A tryptophan was the most distinctive residue of this site on an HSF-type DNA-binding domain-containing protein from Brassicaceae. Its broad ring sat on a helix, in a surface that also offered tyrosines and charged side chains.

Target sequence: MALNFPKGVSVFHMRIYKVVEDPSSDSVISWGKDNNSFVIWNLEEFTRRDIVGDFDCSRFSEFRSELRYYGFKRIKKGSGELEYGNEDFVRGQPERLKTMMIKAWRKNKAKFKARKAAEELQRLQI

Starting antibody Fv: VH: QVQLKESGPGLVAPSQSLSITCTVSGFSLSNYSINWIRQPPGKGLEWLGMILRNGKKNYNSALKSRLSITKDNSKSQVFLKMNSLQTDDTARYYCARSGKRLFGPNGIAYWGQGTLVTVSA VL: DIQMTQTTSSLSASLGDRVTISCRASHDVLFLVNWYQQKPDGTLKLLIYYLDRLQSGVPSRFSGSGSGTDYSLTISNLEQEDVATYFCQQNAGEIKTFGGGTKLEIK

Here is the predicted structure of the unmutated complex.
Amino acid sequence: MALNFPKGVSVFHMRIYKVVEDPSSDSVISWGKDNNSFVIWNLEEFTRRDIVGDFDCSRFSEFRSELRYYGFKRIKKGSGELEYGNEDFVRGQPERLKTMMIKAWRKNKAKFKARKAAEELQRLQI
Amino acid sequence: QVQLKESGPGLVAPSQSLSITCTVSGFSLSNYSINWIRQPPGKGLEWLGMILRNGKKNYNSALKSRLSITKDNSKSQVFLKMNSLQTDDTARYYCARSGKRLFGPNGIAYWGQGTLVTVSA
Amino acid sequence: DIQMTQTTSSLSASLGDRVTISCRASHDVLFLVNWYQQKPDGTLKLLIYYLDRLQSGVPSRFSGSGSGTDYSLTISNLEQEDVATYFCQQNAGEIKTFGGGTKLEIK
Repeated sequence: MALNFPKGVSVFHMRIYKVVEDPSSDSVISWGKDNNSFVIWNLEEFTRRDIVGDFDCSRFSEFRSELRYYGFKRIKKGSGELEYGNEDFVRGQPERLKTMMIKAWRKNKAKFKARKAAEELQRLQI
Repeated sequence: QVQLKESGPGLVAPSQSLSITCTVSGFSLSNYSINWIRQPPGKGLEWLGMILRNGKKNYNSALKSRLSITKDNSKSQVFLKMNSLQTDDTARYYCARSGKRLFGPNGIAYWGQGTLVTVSA
Repeated sequence: DIQMTQTTSSLSASLGDRVTISCRASHDVLFLVNWYQQKPDGTLKLLIYYLDRLQSGVPSRFSGSGSGTDYSLTISNLEQEDVATYFCQQNAGEIKTFGGGTKLEIK
């Protein structure tokens, strides 16, 4: 059964949703308990299968950088599991991915504007 | 120093196939994607497609049935093939490198000079 | 595919003017719009990416703005070297598309 994604959702968000939803990868990567996150259960196997290559990444550190850029946050629950989530990354609700994208893009834009403003203020001071 | 250079046939007859080679230097094709863009004389830019660092290809939907993009990382070469040429395929053909991200905040900053291909009987 | 439309194909202005070139996307492209300059000799140059980030070496008189489907390039204090054709380009999908171009001439 093909997933129906809303128009304008980034390919990154669609691919991460598909990989997490695919039951054939559940021993390596799957949905977290609250259905708004994913967990990488076996980083060694995740790396061996080259899942980051599906995202045009060459290594895990690059993949983590892409996750942050696209709105995923690390979730630390004390057990040390690699868990990433967002309130709009919800199992069964792929239509929310567009909201996730818009929020992430606006946050990235705001960071860029703030950095540019701080650089201008520093240039005007000694 | 990043450079890209297209080498093509110049003149091609209708119904024939086009083959263009893009030779790159100053970077590895295993680390960057390559775009193909064309411009008919006096007209705008048309994105044809791209080949990603992992070899996946994305094609302009209107031209997809006629296009093939391949590469040889060891030779630093990218190849464009277009079948069933018509006179309206006359254009300057460019290869160009975008940034490392597949999507998001990057642009096509490095362009070859382009090679003119004329399709004429 | 996401279409990009530049309805103004040609524009004429005076030295020192402020000009705005418009671009409309068929879908929300989430600020992922780039702008290119093509000089009369055919040379292509990336000006702006990610809505409003200037490429290295591009003068600050160039600026980008917009949201959703509506985007603009603004050139302030127009100089002779700005005689060119300007293209928008979306970078939101796997398939990239350019606008039709806007040719800028100086009176």

All structures and binding effects described here came from computer prediction, and none was measured at the bench. Numbering is sequential along each chain, and antibody residues are marked heavy or light.

At the start, the light chain gathered around target Trp105, while the heavy chain faced the acidic target residues Asp56, Glu62 and Glu66. Each candidate was compared with the parent sequence, the best design up to that point.

## Candidate 1

Changing heavy leucine 52 to threonine and light phenylalanine 31 to tyrosine seemed to hurt predicted binding badly. Heavy Leu52, in CDR-H2, had grazed target Asp56, and light Phe31, in CDR-L1, had rested against target Trp105. Both edits added a hydroxyl, which can be costly to bury without a partner. However, the candidate could not be placed reliably on the target, so its contacts were unknown.

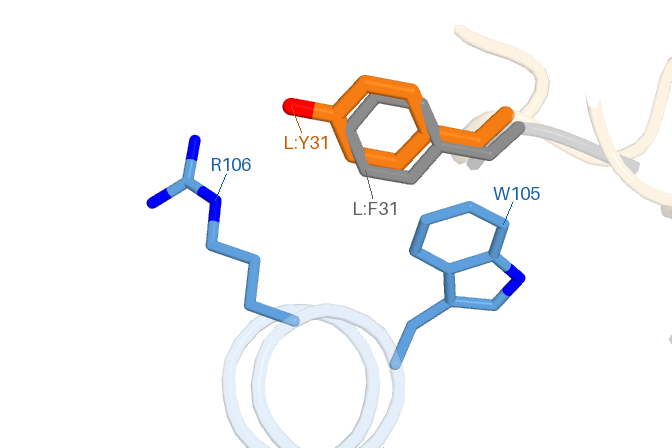
Light phenylalanine 31 to tyrosine is overlaid on the parent's pose near target Trp105 and Arg106, with the old side chain gray, the new one orange and the target blue. Dashes in these pictures mark polar contacts in a single prediction; the text follows the consensus of the predictions, so the two can differ.

## Candidate 2

With light phenylalanine 31 to valine and light glutamate 94 to threonine, modelled binding weakened sharply. Light Glu94, in CDR-L3, had touched target Val11 and formed a salt bridge with target Arg15. No dependable complex emerged. Threonine lacks the charge for that bridge, and valine offers target Trp105 no ring, so either loss could have mattered.

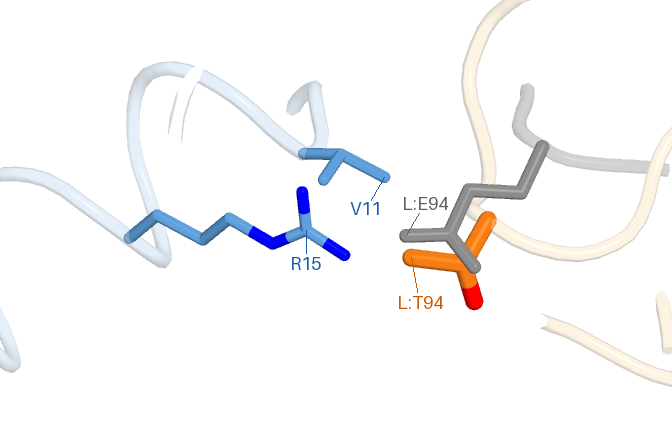
Light glutamate 94 to threonine is shown with target Val11 and Arg15.

## Candidate 3

For the heavy phenylalanine 103 to tryptophan variant, predicted binding strength shrank. The original CDR-H3 ring had packed against target Val11, but the new arrangement was uncertain. Since tryptophan is also aromatic, its size or shape may have been the obstacle.

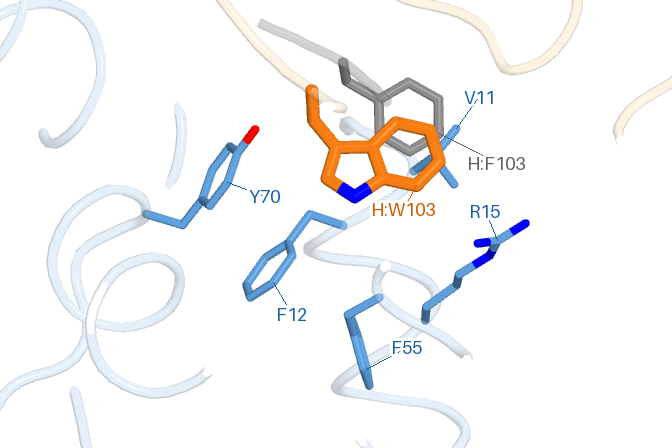
Heavy phenylalanine 103 to tryptophan appears among target Val11, Phe12, Arg15, Phe55 and Tyr70.

## Candidate 4

Light phenylalanine 31 to leucine and light tyrosine 50 to arginine sent expected binding steeply downward. Light Tyr50, in CDR-L2, had hydrogen-bonded to target Tyr69 and lain against both it and target Trp105. The candidate found no convincing orientation, perhaps because it withdrew aromatic rings from an aromatic patch and added positive charge near a basic helix.

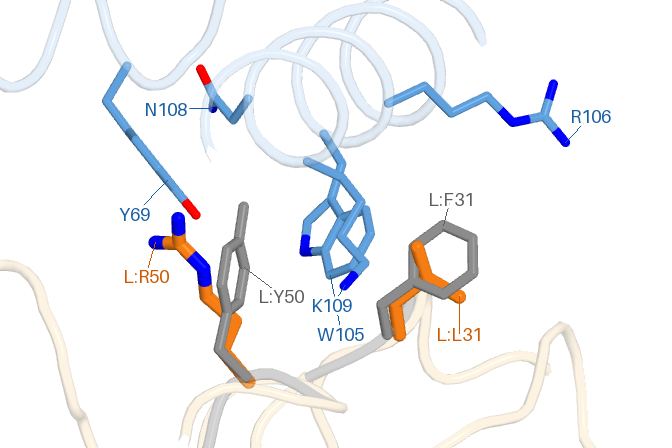
Light tyrosine 50 to arginine and phenylalanine 31 to leucine are overlaid on the parent's pose near target Tyr69, Trp105 and Lys109.

## Candidate 5

Our calculations indicated that heavy leucine 52 to phenylalanine with light leucine 51 to phenylalanine disfavored complex formation. Light Leu51, in CDR-L2, had leaned on target Trp105, while heavy Leu52 had only brushed target Asp56. Rigid rings may have fitted poorly in place of these leucines, though the modelled complex was too uncertain to show it.

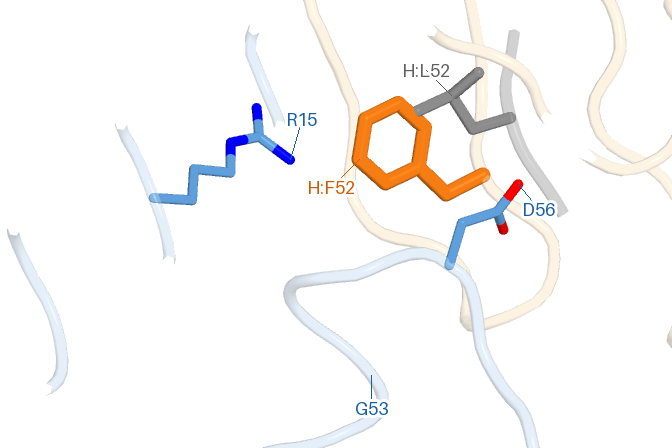
Heavy leucine 52 to phenylalanine is drawn with target Arg15, Gly53 and Asp56.

## Candidate 6

Changing heavy arginine 53 to tyrosine and heavy asparagine 54 to isoleucine appeared to damage predicted binding severely. In CDR-H2, heavy Arg53 had made salt bridges to target Asp56 and Glu62 and a hydrogen bond to the Asp56 backbone. Heavy Asn54 had hydrogen-bonded to the backbone of target Gly53. New contacts could not be assigned. Losing a positive charge beside acidic residues was a plausible cause, but the arginine edit was not tested alone.

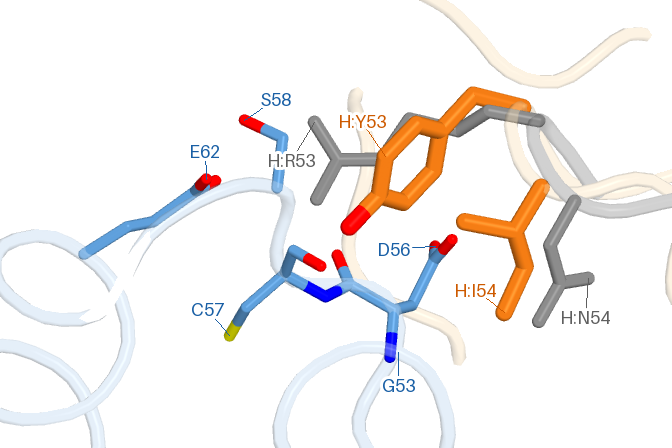
Heavy arginine 53 to tyrosine and asparagine 54 to isoleucine are overlaid on the parent's pose near target Gly53, Asp56 and Glu62.

## Candidate 7

With light phenylalanine 31 to glycine and light leucine 32 to phenylalanine, computed binding became far weaker. Light Leu32 had made no consistent target contact, so the pair effectively moved a ring one step along CDR-L1 from its place against target Trp105. No trustworthy placement resulted. The shifted ring may have been a poor substitute, or glycine may have loosened the loop.

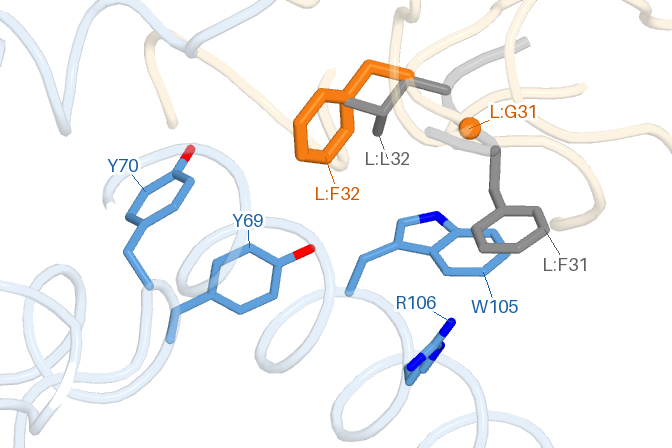
Light phenylalanine 31 to glycine and leucine 32 to phenylalanine appear with target Tyr69, Tyr70 and Trp105.

## Candidate 8

For the variant carrying heavy asparagine 54 to lysine and light glutamate 94 to phenylalanine, expected binding strength fell greatly. The edits replaced the amide that had bonded to target Gly53 and the charge that had paired with target Arg15. With the binding geometry unresolved, neither could be singled out. The starting design remained the parent sequence.

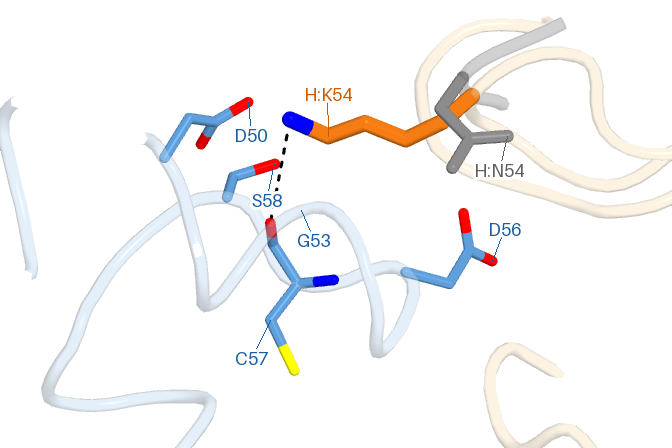
Heavy asparagine 54 to lysine is shown near target Asp50, Gly53 and Asp56.

## Candidate 9

Heavy glycine 104 to serine and light valine 29 to isoleucine moved predicted binding upward. In CDR-H3, the glycine had scarcely reached target Tyr70, whereas serine hydrogen-bonded to target Glu66. Neighboring heavy Phe103 gained packing against target Phe55 and Tyr70, although heavy Arg101 lost its contact with target Tyr69.

Light position 29, in CDR-L1, had no lasting target contact before or after. Serine offered the more visible explanation, since a hydroxyl suits a carboxylate, but isoleucine could have helped indirectly. Both edits entered the parent sequence.

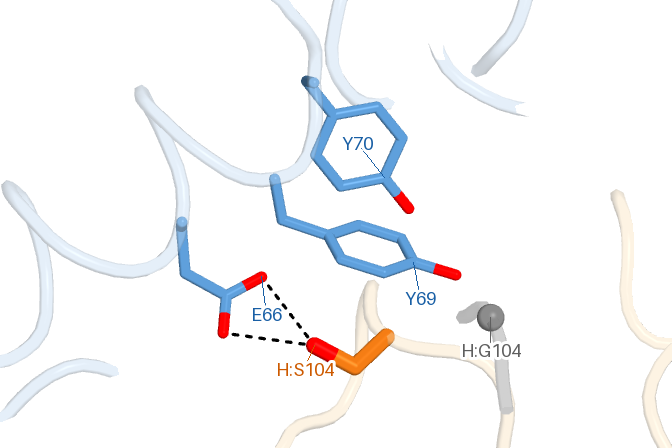
Heavy glycine 104 to serine is drawn with target Glu66, Tyr69 and Tyr70.

## Candidate 10

Our calculations indicated that heavy leucine 52 to isoleucine with heavy leucine 102 to valine strongly disfavored the complex. In the updated parent, these leucines of CDR-H2 and CDR-H3 both pressed against target Asp56. Their replacements branch closer to the backbone and may have spoiled that fit, but no reliable structure was available to confirm this.

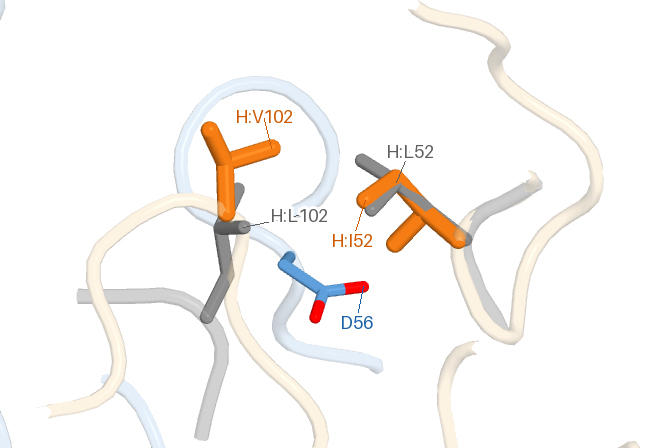
Heavy leucine 102 to valine and leucine 52 to isoleucine are overlaid on the parent's pose beside target Asp56.

## Candidate 11

The heavy leucine 52 to tyrosine edit seemed to hurt modelled binding greatly. Leucine had packed against target Asp56, whereas the tyrosine variant could not be positioned with confidence. This single edit suggested that the position was sensitive to shape, consistent with the paired losses involving threonine, phenylalanine and isoleucine.

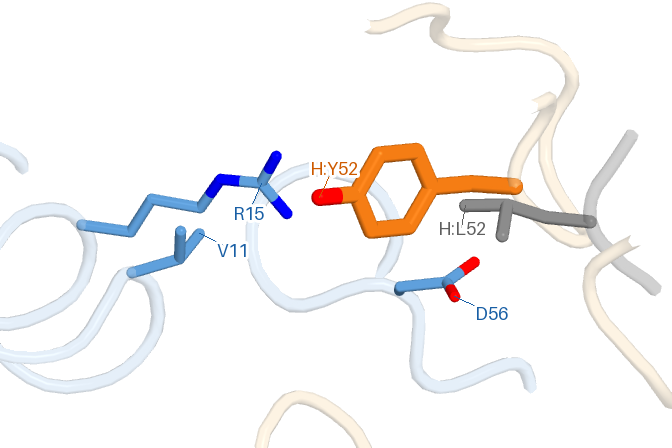
Heavy leucine 52 to tyrosine appears with target Val11, Arg15 and Asp56.

## Candidate 12

With heavy arginine 101 to asparagine, predicted binding weakened drastically. This CDR-H3 arginine had formed a salt bridge with target Glu66. The shorter, neutral asparagine touched target Asp56 instead, and the antibody shifted. Heavy Ser104 lost its hydrogen bond to target Glu66, and light Leu30 left target Gly8 and Val9. The arginine therefore probably helped hold both chains in position.

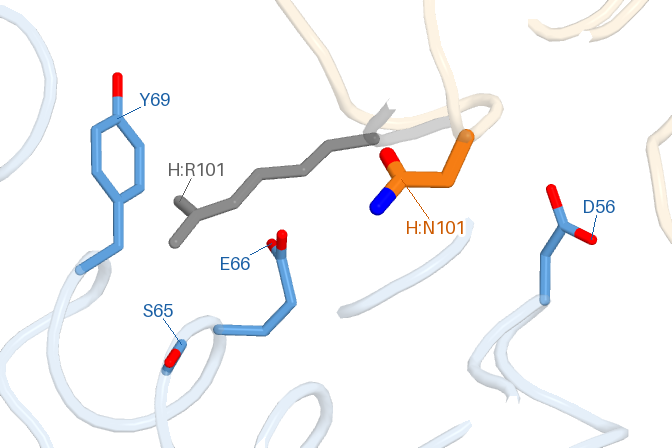
Heavy arginine 101 to asparagine is shown with target Asp56, Ser65, Glu66 and Tyr69.

## Candidate 13

For the heavy asparagine 54 to leucine variant, computed binding strength grew. The hydrogen bond to target Gly53 gave way to packing along target Asp56, Cys57 and Ser58. A surface hydrogen bond competes with water, so covering this loop may have been worth more. Isoleucine and lysine had appeared here only alongside other edits, and their losses had not shown asparagine to be essential. Leucine joined the parent sequence.

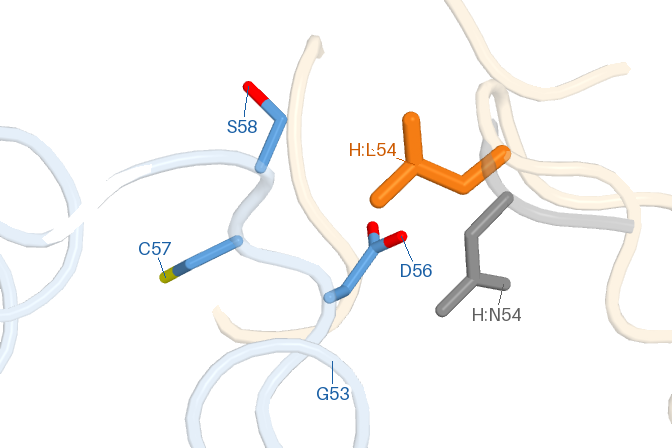
Heavy asparagine 54 to leucine is drawn beside target Gly53, Asp56, Cys57 and Ser58.

## Candidate 14

Light alanine 92 to serine took expected binding upward. Both side chains at this CDR-L3 position merely skimmed target Val11, so local contacts did not explain the gain. Elsewhere, light Arg53 gained a hydrogen bond to target Tyr69, and light Glu94 stopped packing against target Val11. Heavy Arg101 moved its packing from target Glu66 to Glu62 while keeping its salt bridge. The edit was retained.

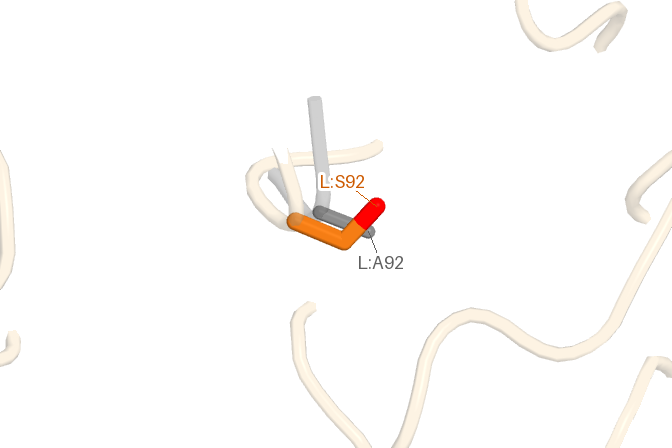
Light alanine 92 to serine is shown with no target residue near enough to draw.

## The resulting design

Candidate 14 was the best overall, with predicted binding far better than at the start. It carried heavy Leu54 and Ser104 together with light Ile29 and Ser92.

Final sequence: VH: QVQLKESGPGLVAPSQSLSITCTVSGFSLSNYSINWIRQPPGKGLEWLGMILRLGKKNYNSALKSRLSITKDNSKSQVFLKMNSLQTDDTARYYCARSGKRLFSPNGIAYWGQGTLVTVSA VL: DIQMTQTTSSLSASLGDRVTISCRASHDILFLVNWYQQKPDGTLKLLIYYLDRLQSGVPSRFSGSGSGTDYSLTISNLEQEDVATYFCQQNSGEIKTFGGGTKLEIK

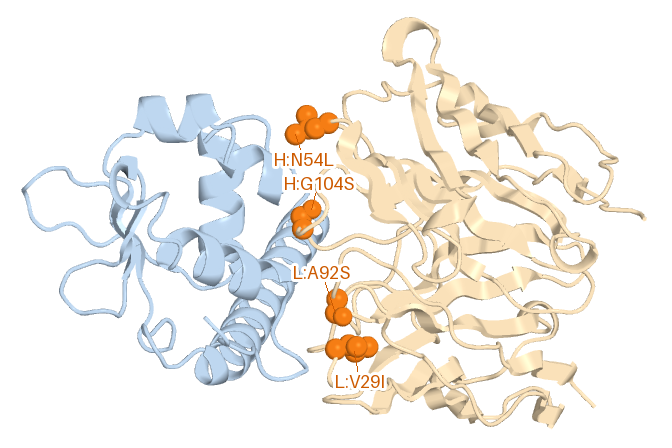
The whole final complex shows the target in pale blue and the antibody in pale orange, with side chains that differ from the start as orange spheres.

On the heavy chain, the predictions favored long, positive side chains facing the target's acids: Arg53 toward target Asp56 and Glu62, and Arg101 toward target Glu66. They favored leucines at heavy 52, 54 and 102 around the target's Asp56 loop. Phenylalanine at heavy 103 suited target Val11, Phe12, Phe55 and Tyr70, with a small, polar serine beside it at heavy 104.

On the light chain, the favored design kept aromatic Phe31 and Tyr50 and nonpolar Leu51 against target Trp105. Acidic light Asp28, Asp52 and Glu94 paired with target Lys98, Lys109 and Arg15, respectively. These preferences were less certain, because none of those positions was edited alone.

The clearest things to avoid, according to the predictions, were a short, neutral residue at heavy 101 and bulkier side chains at heavy 52 or 103. Paired edits also argued against disturbing the rings around target Trp105 or removing the charges of heavy Arg53 and light Glu94.